# Substitutions in an antibody Fv modelled against an AsnC/Lrp ligand-binding domain protein

The target is a transcription regulator AsnC/Lrp ligand binding domain-containing protein, with the sequence: MVKSCILVNCKLLKTKKVVDLAKKQPGVKQVFPVHGRWDIAISTDDLDLKSIAEIGMTIYKAEGVEIVETLVGYPEG

The starting design is an antibody Fv: VH: QVQLVQSGAEVKKPGSSVKVSCKASGGSFSIKIYHWVRQAPGQGLEWMGGILPVRGTTDYNQRFKGRVTITADESTSTAYMELSSLRSEDTAVYYCARGGDSLPEEGALAYWGQGTLVTVSS VL: DIVMTQTPLSLSVTPGQPASISCRSSQSLLDSFDNNDLHWYLQKPGQSPQLLIYFASDRASGVPDRFSGSGSGTDFTLKISRVEAEDVGVYYCMQTYESPYTFGQGTKLEIK

The predicted pose of the binder on its target:
């Protein structure tokens, strides 16, 4: 099981709805709306890769989502 | 003290285009959402669209069917709204407005420009 | 599109008396931040709109406490506890729950 960070870009004015969707996904720890290159940063609990991918896919399919990048945590040993 | 100052009134012929400017001061231009709202004489308010300048990301009210283009110039802290294929029913005051300071407040139009009258007549 | 319906469309009030304006949305405006995405504006004659109330009940800076907002979900109310001459104008509710953002038709307040 590994930690992940999921970065999301949305169409204008869709960010609040995507934040709501992300907060409801099992295994999502925190959802951070941000200003800059990305609109949303998401941290997850320690999950298997399939569960992380399912979160990313659910968000990707949402109305107004343009980009989803999943950053899988490196084990600290 | 956020201020939004718009360009002056214009008279246009049907079929032409108009571009209204909105110069912002007193805030972080690039990371705030700028909205355009119009009001025909004696009528209510109508949201036209908005822009986030840092990425150039826009959203438009579909009732304008691609006739509206919203842009921003970060170097001059100026937002623009261009309306093409003008009709007499586009005669209105056009306002720019800025959302509030946080993500939840993006749509709370806390700061308004003075308005720009655009008259479309032959 | 979310339809916003204001009632009444016109209101004539004796100075010092209360006024109440209703705004109804075609769907819930409660967002994931636990805010109602409903805002009230006053447009005084010849002026730009000015924000009075945001998130249904929060007064904007400089707005007198005789103005109050209430409601949740689909039904919202703006109240003026004692109407003054400077309150004349058109009041609009506006939803910002989803694009396109939409306004009510406006309520014209006059002094009789």
């Amino acid at each position: 099981m590994v930690k992940s960070c999921i970065l999301v870009n949305c169409k204008l004015l869709k960010t609040k709805k995507v934040v709501d969707l992300a907060k409801k996904q099992p295994g999502v720890k925190q959802v951070f709306p941000v200003h800059g290159r990305w609109d949303i940063a998401i941290s997850t609990d320690d999950l298997d890769l399939k569960s992380i991918a399912e979160i990313g896919m659910t968000i990707y399919k949402a109305e107004g989502v343009e980009i989803v990048e999943t950053l899988v945590g490196y084990p600290e040993g | 003290q956020v201020q939004l100052v718009q360009s002056g009134a214009e008279v246009k012929k049907p079929g032409s285009s108009v571009k209204v400017s909105c110069k912002a001061s007193g805030g972080s231009f690039s990371i705030k959402i700028y909205h355009w709202v119009r009001q025909a004489p004696g009528q209510g308010l109508e949201w036209m669209g908005g822009i986030l300048p840092v990425r150039g990301t826009t959203d438009y009210n579909q009732r304008f069917k691609g006739r509206v283009t919203i842009t921003a110039d970060e170097s001059t802290s100026t937002a623009y709204m261009e309306l093409s294929s003008l009709r007499s029913e586009d005669t209105a005051v056009y306002y720019c407005a800025r959302g509030g300071d946080s993500l939840p407040e993006e749509g709370a139009l806390a700061y308004w420009g003075q308005g720009t009258l655009v008259t479309v007549s032959s | 599109d979310i339809v916003m319906t204001q009632t009444p469309l016109s209101l004539s009030v004796t100075p010092g008396q209360p006024a109440s304006i209703s705004c109804r949305s075609s769907q819930s405006l409660l967002d994931s931040f636990d805010n109602n995405d409903l805002h009230w504006y006053l447009q005084k004659p010849g002026q730009s709109p000015q924000l009075l109330i945001y998130f249904a009940s929060d007064r904007a800076s400089g707005v007198p406490d005789r103005f109050s907002g209430s409601g949740s979900g689909t039904d919202f109310t703006l109240k003026i506890s004692r109407v003054e001459a400077e309150d004349v104008g058109v009041y609009y509710c506006m939803q910002t729950y989803e694009s396109p953002y939409t306004f009510g038709q406006g309520t014209k307040l006059e002094i009789k």

HC and LC denote the binder's heavy and light chains, each numbered sequentially. Every structure and binding outcome here comes from computation, not experiment.

The target site combines a hydrophobic loop segment (Leu12, Leu13), a lysine-rich helix (Lys16, Lys17), and a neighbouring surface formed by Asn9 and the stretch from Pro33 to Asp39. In the starting model, HC Ile33, Trp47, Thr57 and Asp59 and LC Ser99 and Tyr101 surround the two leucines. LC Asp31, Asp37 and Glu98 form salt bridges with the lysines, and HC Arg55 forms one with target Asp39. Each candidate is made from, and compared with, the incumbent, the best design so far.

## 1. HC Asp59 to Tyr

With HC Asp59 to Tyr, predicted binding deteriorates versus the incumbent. The aspartate, in CDR-H2, lies against target Leu12 and Leu13, whereas the tyrosine variant cannot be placed reliably on the target. An aromatic ring might seem a natural partner for leucines, but there may be too little room for one here.

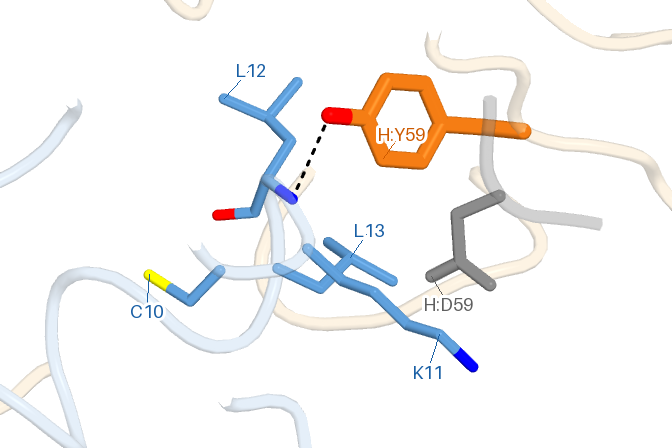
HC Asp59 to Tyr, with the old side chain in gray, the new one in orange, and target Cys10, Lys11, Leu12 and Leu13 in blue. Dashes in these pictures mark polar contacts in a single prediction; the description keeps to bonds found in a majority of the models.

## 2. HC Asp59 to Phe and HC Leu103 to Asp

The pair HC Asp59 to Phe and HC Leu103 to Asp is predicted to underperform the incumbent. HC Leu103, in CDR-H3, originally rests on target Pro33; the candidate has no dependable binding geometry. A ring at position 59 could again crowd the leucines, and a carboxylate is a poor match for proline's nonpolar surface, but the effects cannot be separated.

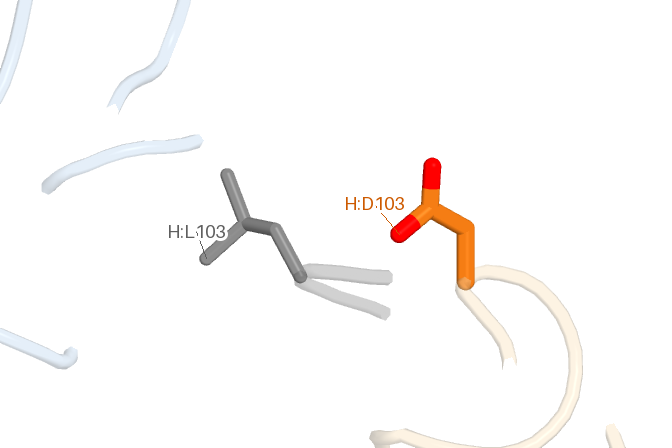
HC Leu103 to Asp, with the old binder overlaid on the new pose and no target residue near enough to draw.

## 3. LC Tyr97 to His

The LC Tyr97 to His variant is computed to bind about as well as the incumbent. The CDR-L3 tyrosine only grazes target Lys17, and histidine similarly grazes Lys16 and Lys17. Neither ring appears to contribute much, and the substitution is not kept.

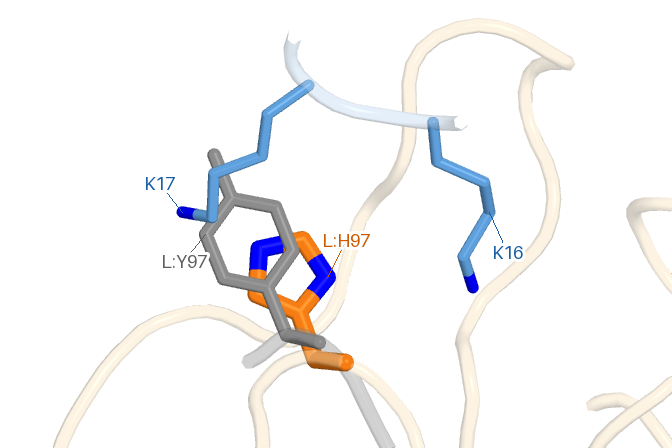
LC Tyr97 to His beside target Lys16 and Lys17.

## 4. HC Ile31 to His and HC Glu106 to Leu

The expected consequence of HC Ile31 to His with HC Glu106 to Leu is preserved binding. In CDR-H1, histidine settles against target His35, which isoleucine only brushes. In CDR-H3, Glu106 has marginal contact with target Leu13, and leucine finds no consistent partner. Elsewhere, LC Ser32 gains a hydrogen bond to target Asp20, while HC Thr57 loses its packing against target Leu12. These changes may cancel, and the starting design remains the incumbent.

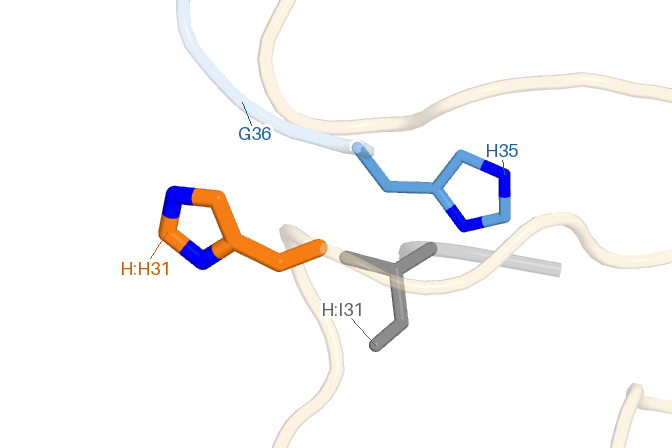
HC Ile31 to His beside target His35 and Gly36.

## 5. HC Arg55 to Thr and LC Phe33 to Asp

The variant carrying HC Arg55 to Thr and LC Phe33 to Asp is modelled to bind less strongly than the incumbent. The CDR-H2 arginine lies against target Asn9 and pairs with Asp39, while the CDR-L1 phenylalanine covers target Val19 and Pro33. With both replaced, the binder's placement is uncertain. Losing the salt bridge, the hydrophobic contact or both could be responsible.

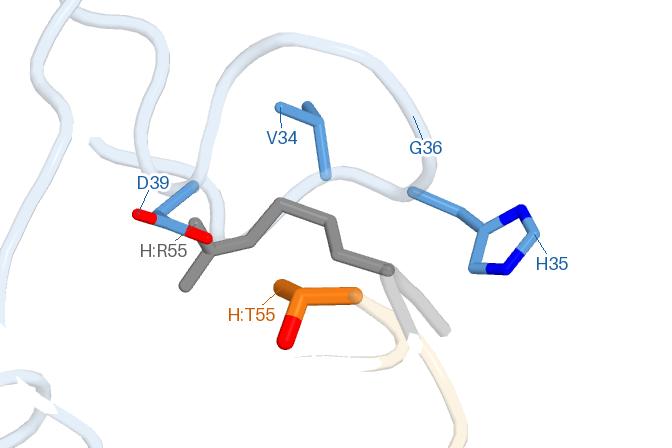
HC Arg55 to Thr with target Val34, His35, Gly36 and Asp39, the old binder overlaid on the new pose.

## 6. HC Arg55 to Leu

With HC Arg55 to Leu alone, predicted binding falls below the incumbent's. No well-defined complex emerges, even with LC Phe33 intact. Leucine offers nonpolar bulk but cannot pair with target Asp39, which suggests that packing alone is insufficient here.

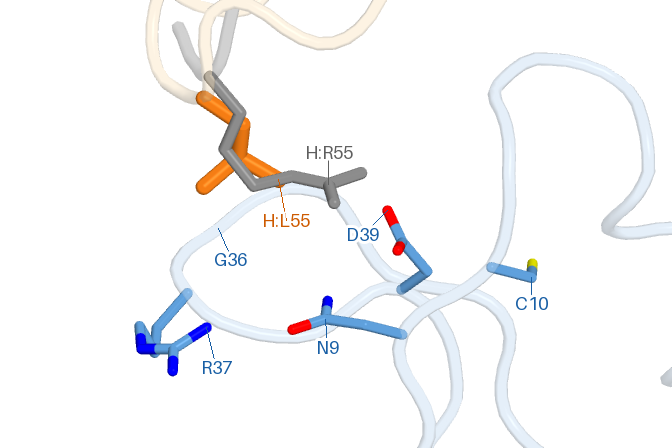
HC Arg55 to Leu with target Asn9, Cys10, Gly36, Arg37 and Asp39.

## 7. HC Arg55 to Gln

HC Arg55 to Gln is predicted to underperform the incumbent. The binding geometry is again unresolved. Glutamine can donate hydrogen bonds, but like threonine and leucine it is neutral and shorter than arginine. The likely requirement is a positive charge that reaches target Asp39, and Arg55 stays.

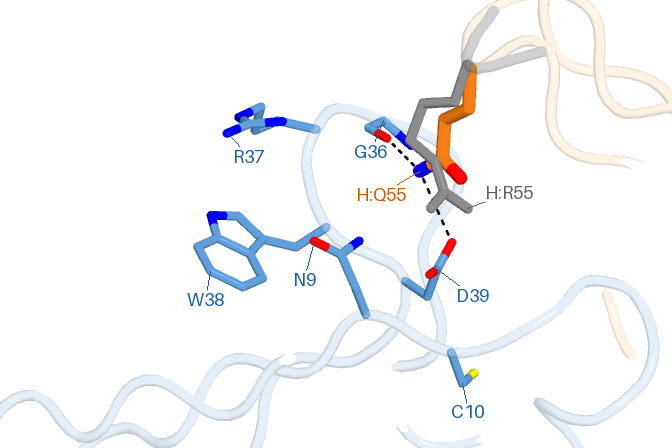
HC Arg55 to Gln with target Asn9, Cys10 and Gly36 through Asp39.

## 8. HC Ile31 to Asn

The HC Ile31 to Asn variant is computed to bind better than the incumbent. Both side chains make only glancing contact with target His35, so the local contacts do not explain the gain. HC Arg55, however, acquires a hydrogen bond to the backbone of target Gly36, suggesting that the heavy-chain loops seat more favorably. Asn31 is carried forward.

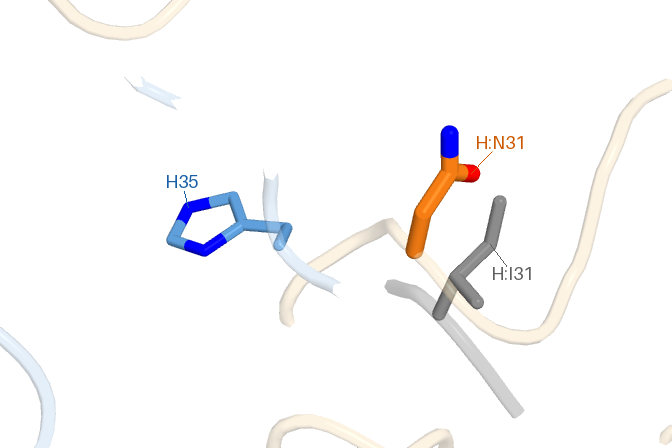
HC Ile31 to Asn beside target His35.

## 9. HC Gly50 to Phe and LC Asp31 to Gln

The expected consequence of HC Gly50 to Phe with LC Asp31 to Gln is weakened binding. In CDR-H2, glycine scarcely reaches target Leu12, whereas phenylalanine packs against it, joined by HC Leu52. In CDR-L1, the aspartate's salt bridge with target Lys16 gives way to glutamine contacts with Lys14 and Lys17. The lost charge pair may outweigh the added packing, although neither substitution is tested alone.

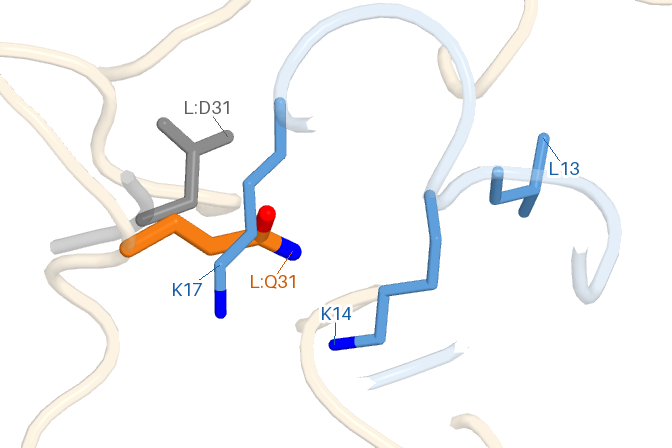
LC Asp31 to Gln with target Leu13, Lys14 and Lys17, the old binder overlaid on the new pose.

## 10. HC Glu106 to Lys

The HC Glu106 to Lys variant is modelled to bind less strongly than the incumbent. In the current incumbent, Glu106 forms a hydrogen bond with target His35; lysine merely lies against that residue. HC Leu103 also loses target Thr15 and Pro33, and HC Arg55 loses its bond to target Gly36. New contacts, from HC Ile33 to target His35 and from LC Phe33 to target Lys23 and Pro33, apparently do not compensate.

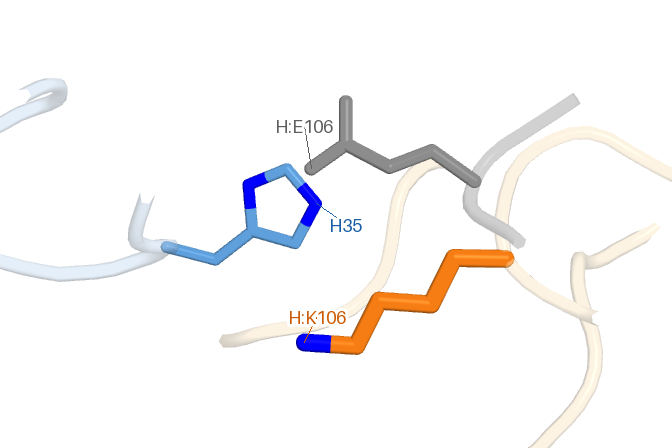
HC Glu106 to Lys beside target His35, the old binder overlaid on the new pose.

## 11. HC Glu106 to Ile

With HC Glu106 to Ile, predicted binding deteriorates versus the incumbent. Packing again replaces the hydrogen bond to target His35, and HC Leu103 leaves target Thr15 and Pro33. HC Ile33 and LC Phe33 pick up target His35 and Pro33, respectively. Since isoleucine is neutral, the shared problem is probably the missing hydrogen-bond acceptor. The leucine in candidate 4 may be tolerated because the starting design has no such bond to lose, or because of its partner substitution.

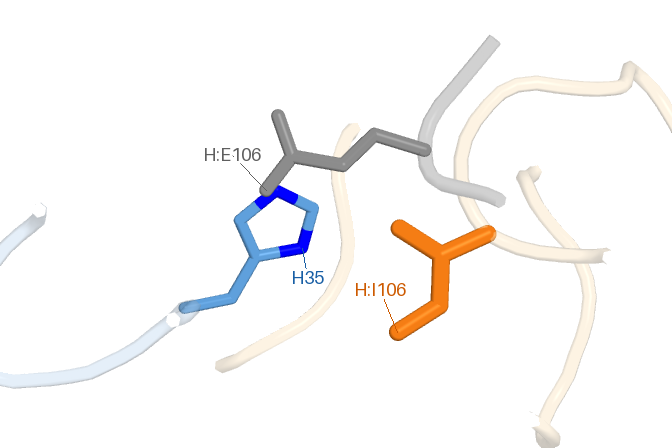
HC Glu106 to Ile beside target His35, the old binder overlaid on the new pose.

## 12. HC Pro104 to Glu and HC Gly107 to Ser

The pair HC Pro104 to Glu and HC Gly107 to Ser is predicted to outperform the incumbent. Both lie in CDR-H3. Glutamate, like proline, only skims target Lys16, and serine lightly touches target Leu13 where glycine has no stable contact. HC Asn31 now packs against target His35. Attraction to the lysine or a changed loop conformation could help, but neither substitution can be credited alone. Both are carried forward.

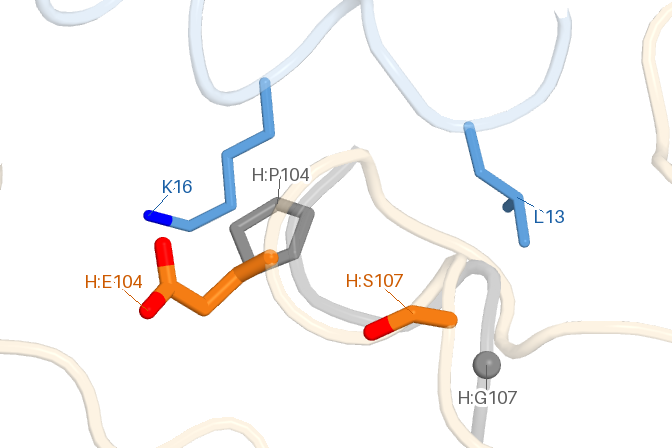
HC Pro104 to Glu and HC Gly107 to Ser with target Leu13 and Lys16.

## 13. HC Gly50 to Ala and HC Glu106 to Arg

The variant with HC Gly50 to Ala and HC Glu106 to Arg is computed to bind far worse than the incumbent. Alanine brushes target Leu13 as well as Leu12, while arginine contacts target His35 without the hydrogen bond. The binder shifts, losing the packing of HC Asn31 on target His35 and of HC Ile33 on target Leu13, plus the HC Arg55 hydrogen bond to target Asn9. In exchange, HC Trp47 and Asp59 meet target Leu13, and LC Ser32 bonds to target Asp20. The result fits a need for an acceptor at position 106, though alanine may contribute.

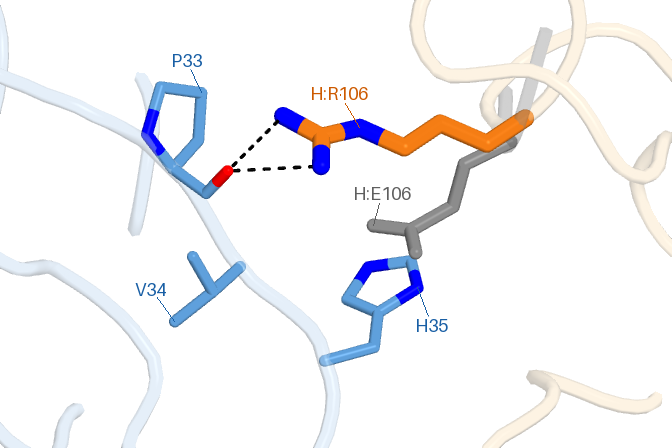
HC Glu106 to Arg with target Pro33, Val34 and His35, the old binder overlaid on the new pose.

## 14. LC Ser32 to Glu

The expected consequence of LC Ser32 to Glu is strengthened binding. This CDR-L1 position trades a faint contact with target Lys24 for an equally faint one with Lys17. The contacts alone do not explain the gain, but longer-range attraction to the lysine-rich helix is plausible. This candidate becomes the incumbent.

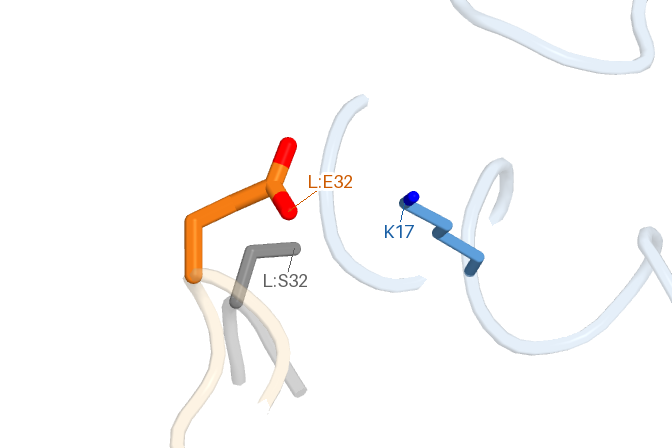
LC Ser32 to Glu beside target Lys17.

## 15. HC Thr57 to Phe

The HC Thr57 to Phe variant is modelled to bind less strongly than the incumbent. The CDR-H2 threonine just reaches target Cys10 and Leu12, whereas phenylalanine packs against Lys11 and Leu12. Nearby HC Arg55, however, loses its hydrogen bonds to target Asn9 and Gly36. The ring probably disturbs the arginine's placement and is not kept.

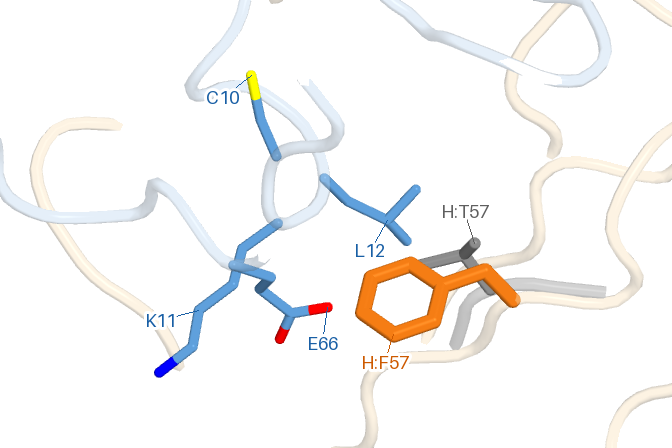
HC Thr57 to Phe with target Cys10, Lys11, Leu12 and Glu66.

## The resulting design and the target's preferences

The best design overall is candidate 14: VH: QVQLVQSGAEVKKPGSSVKVSCKASGGSFSNKIYHWVRQAPGQGLEWMGGILPVRGTTDYNQRFKGRVTITADESTSTAYMELSSLRSEDTAVYYCARGGDSLEEESALAYWGQGTLVTVSS VL: DIVMTQTPLSLSVTPGQPASISCRSSQSLLDEFDNNDLHWYLQKPGQSPQLLIYFASDRASGVPDRFSGSGSGTDFTLKISRVEAEDVGVYYCMQTYESPYTFGQGTKLEIK

It carries HC Ile31 to Asn, HC Pro104 to Glu, HC Gly107 to Ser and LC Ser32 to Glu. Its predicted binding is far better than the starting design's, and its interface is modelled with confidence.

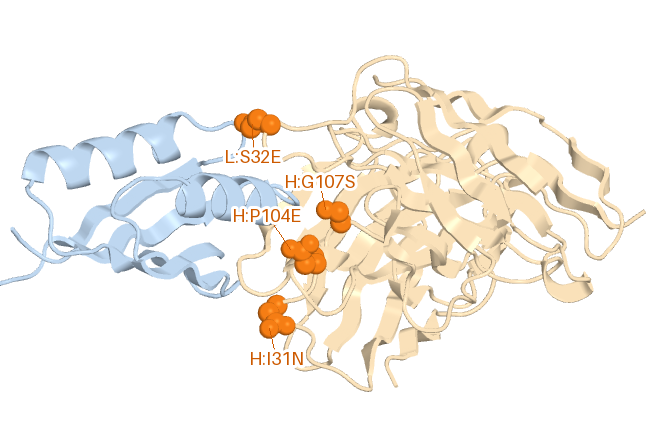
The final complex, with the target in pale blue, the binder in pale orange and the side chains that differ from the start as orange spheres.

The predictions favor two polar anchors. A long, positive side chain, HC Arg55, pairs with target Asp39 and hydrogen-bonds to Asn9 and the Gly36 backbone. An acceptor, HC Glu106, bonds to target His35, which HC Asn31 and Leu52 also flank.

Around these anchors, the favored design relies largely on nonpolar and aromatic packing. HC Ile33, HC His35 and LC Tyr101, along with the compact HC Asp59, cover the target's leucine pair. HC Leu103 sits among target Thr15, Lys16, Val19 and Pro33, and LC Phe33 now lies along target Lys17, Asp20, Leu21 and Lys24. Acidic residues near this helix also appear favored: LC Glu32 improves predicted binding, and HC Glu104 forms a salt bridge with target Lys16 in the final model.

The predictions disfavor replacing HC Arg55, removing the acceptor at HC position 106 once it engages target His35, and placing aromatic rings at HC positions 57 or 59. In these models, extra packing does not make up for a disrupted polar anchor.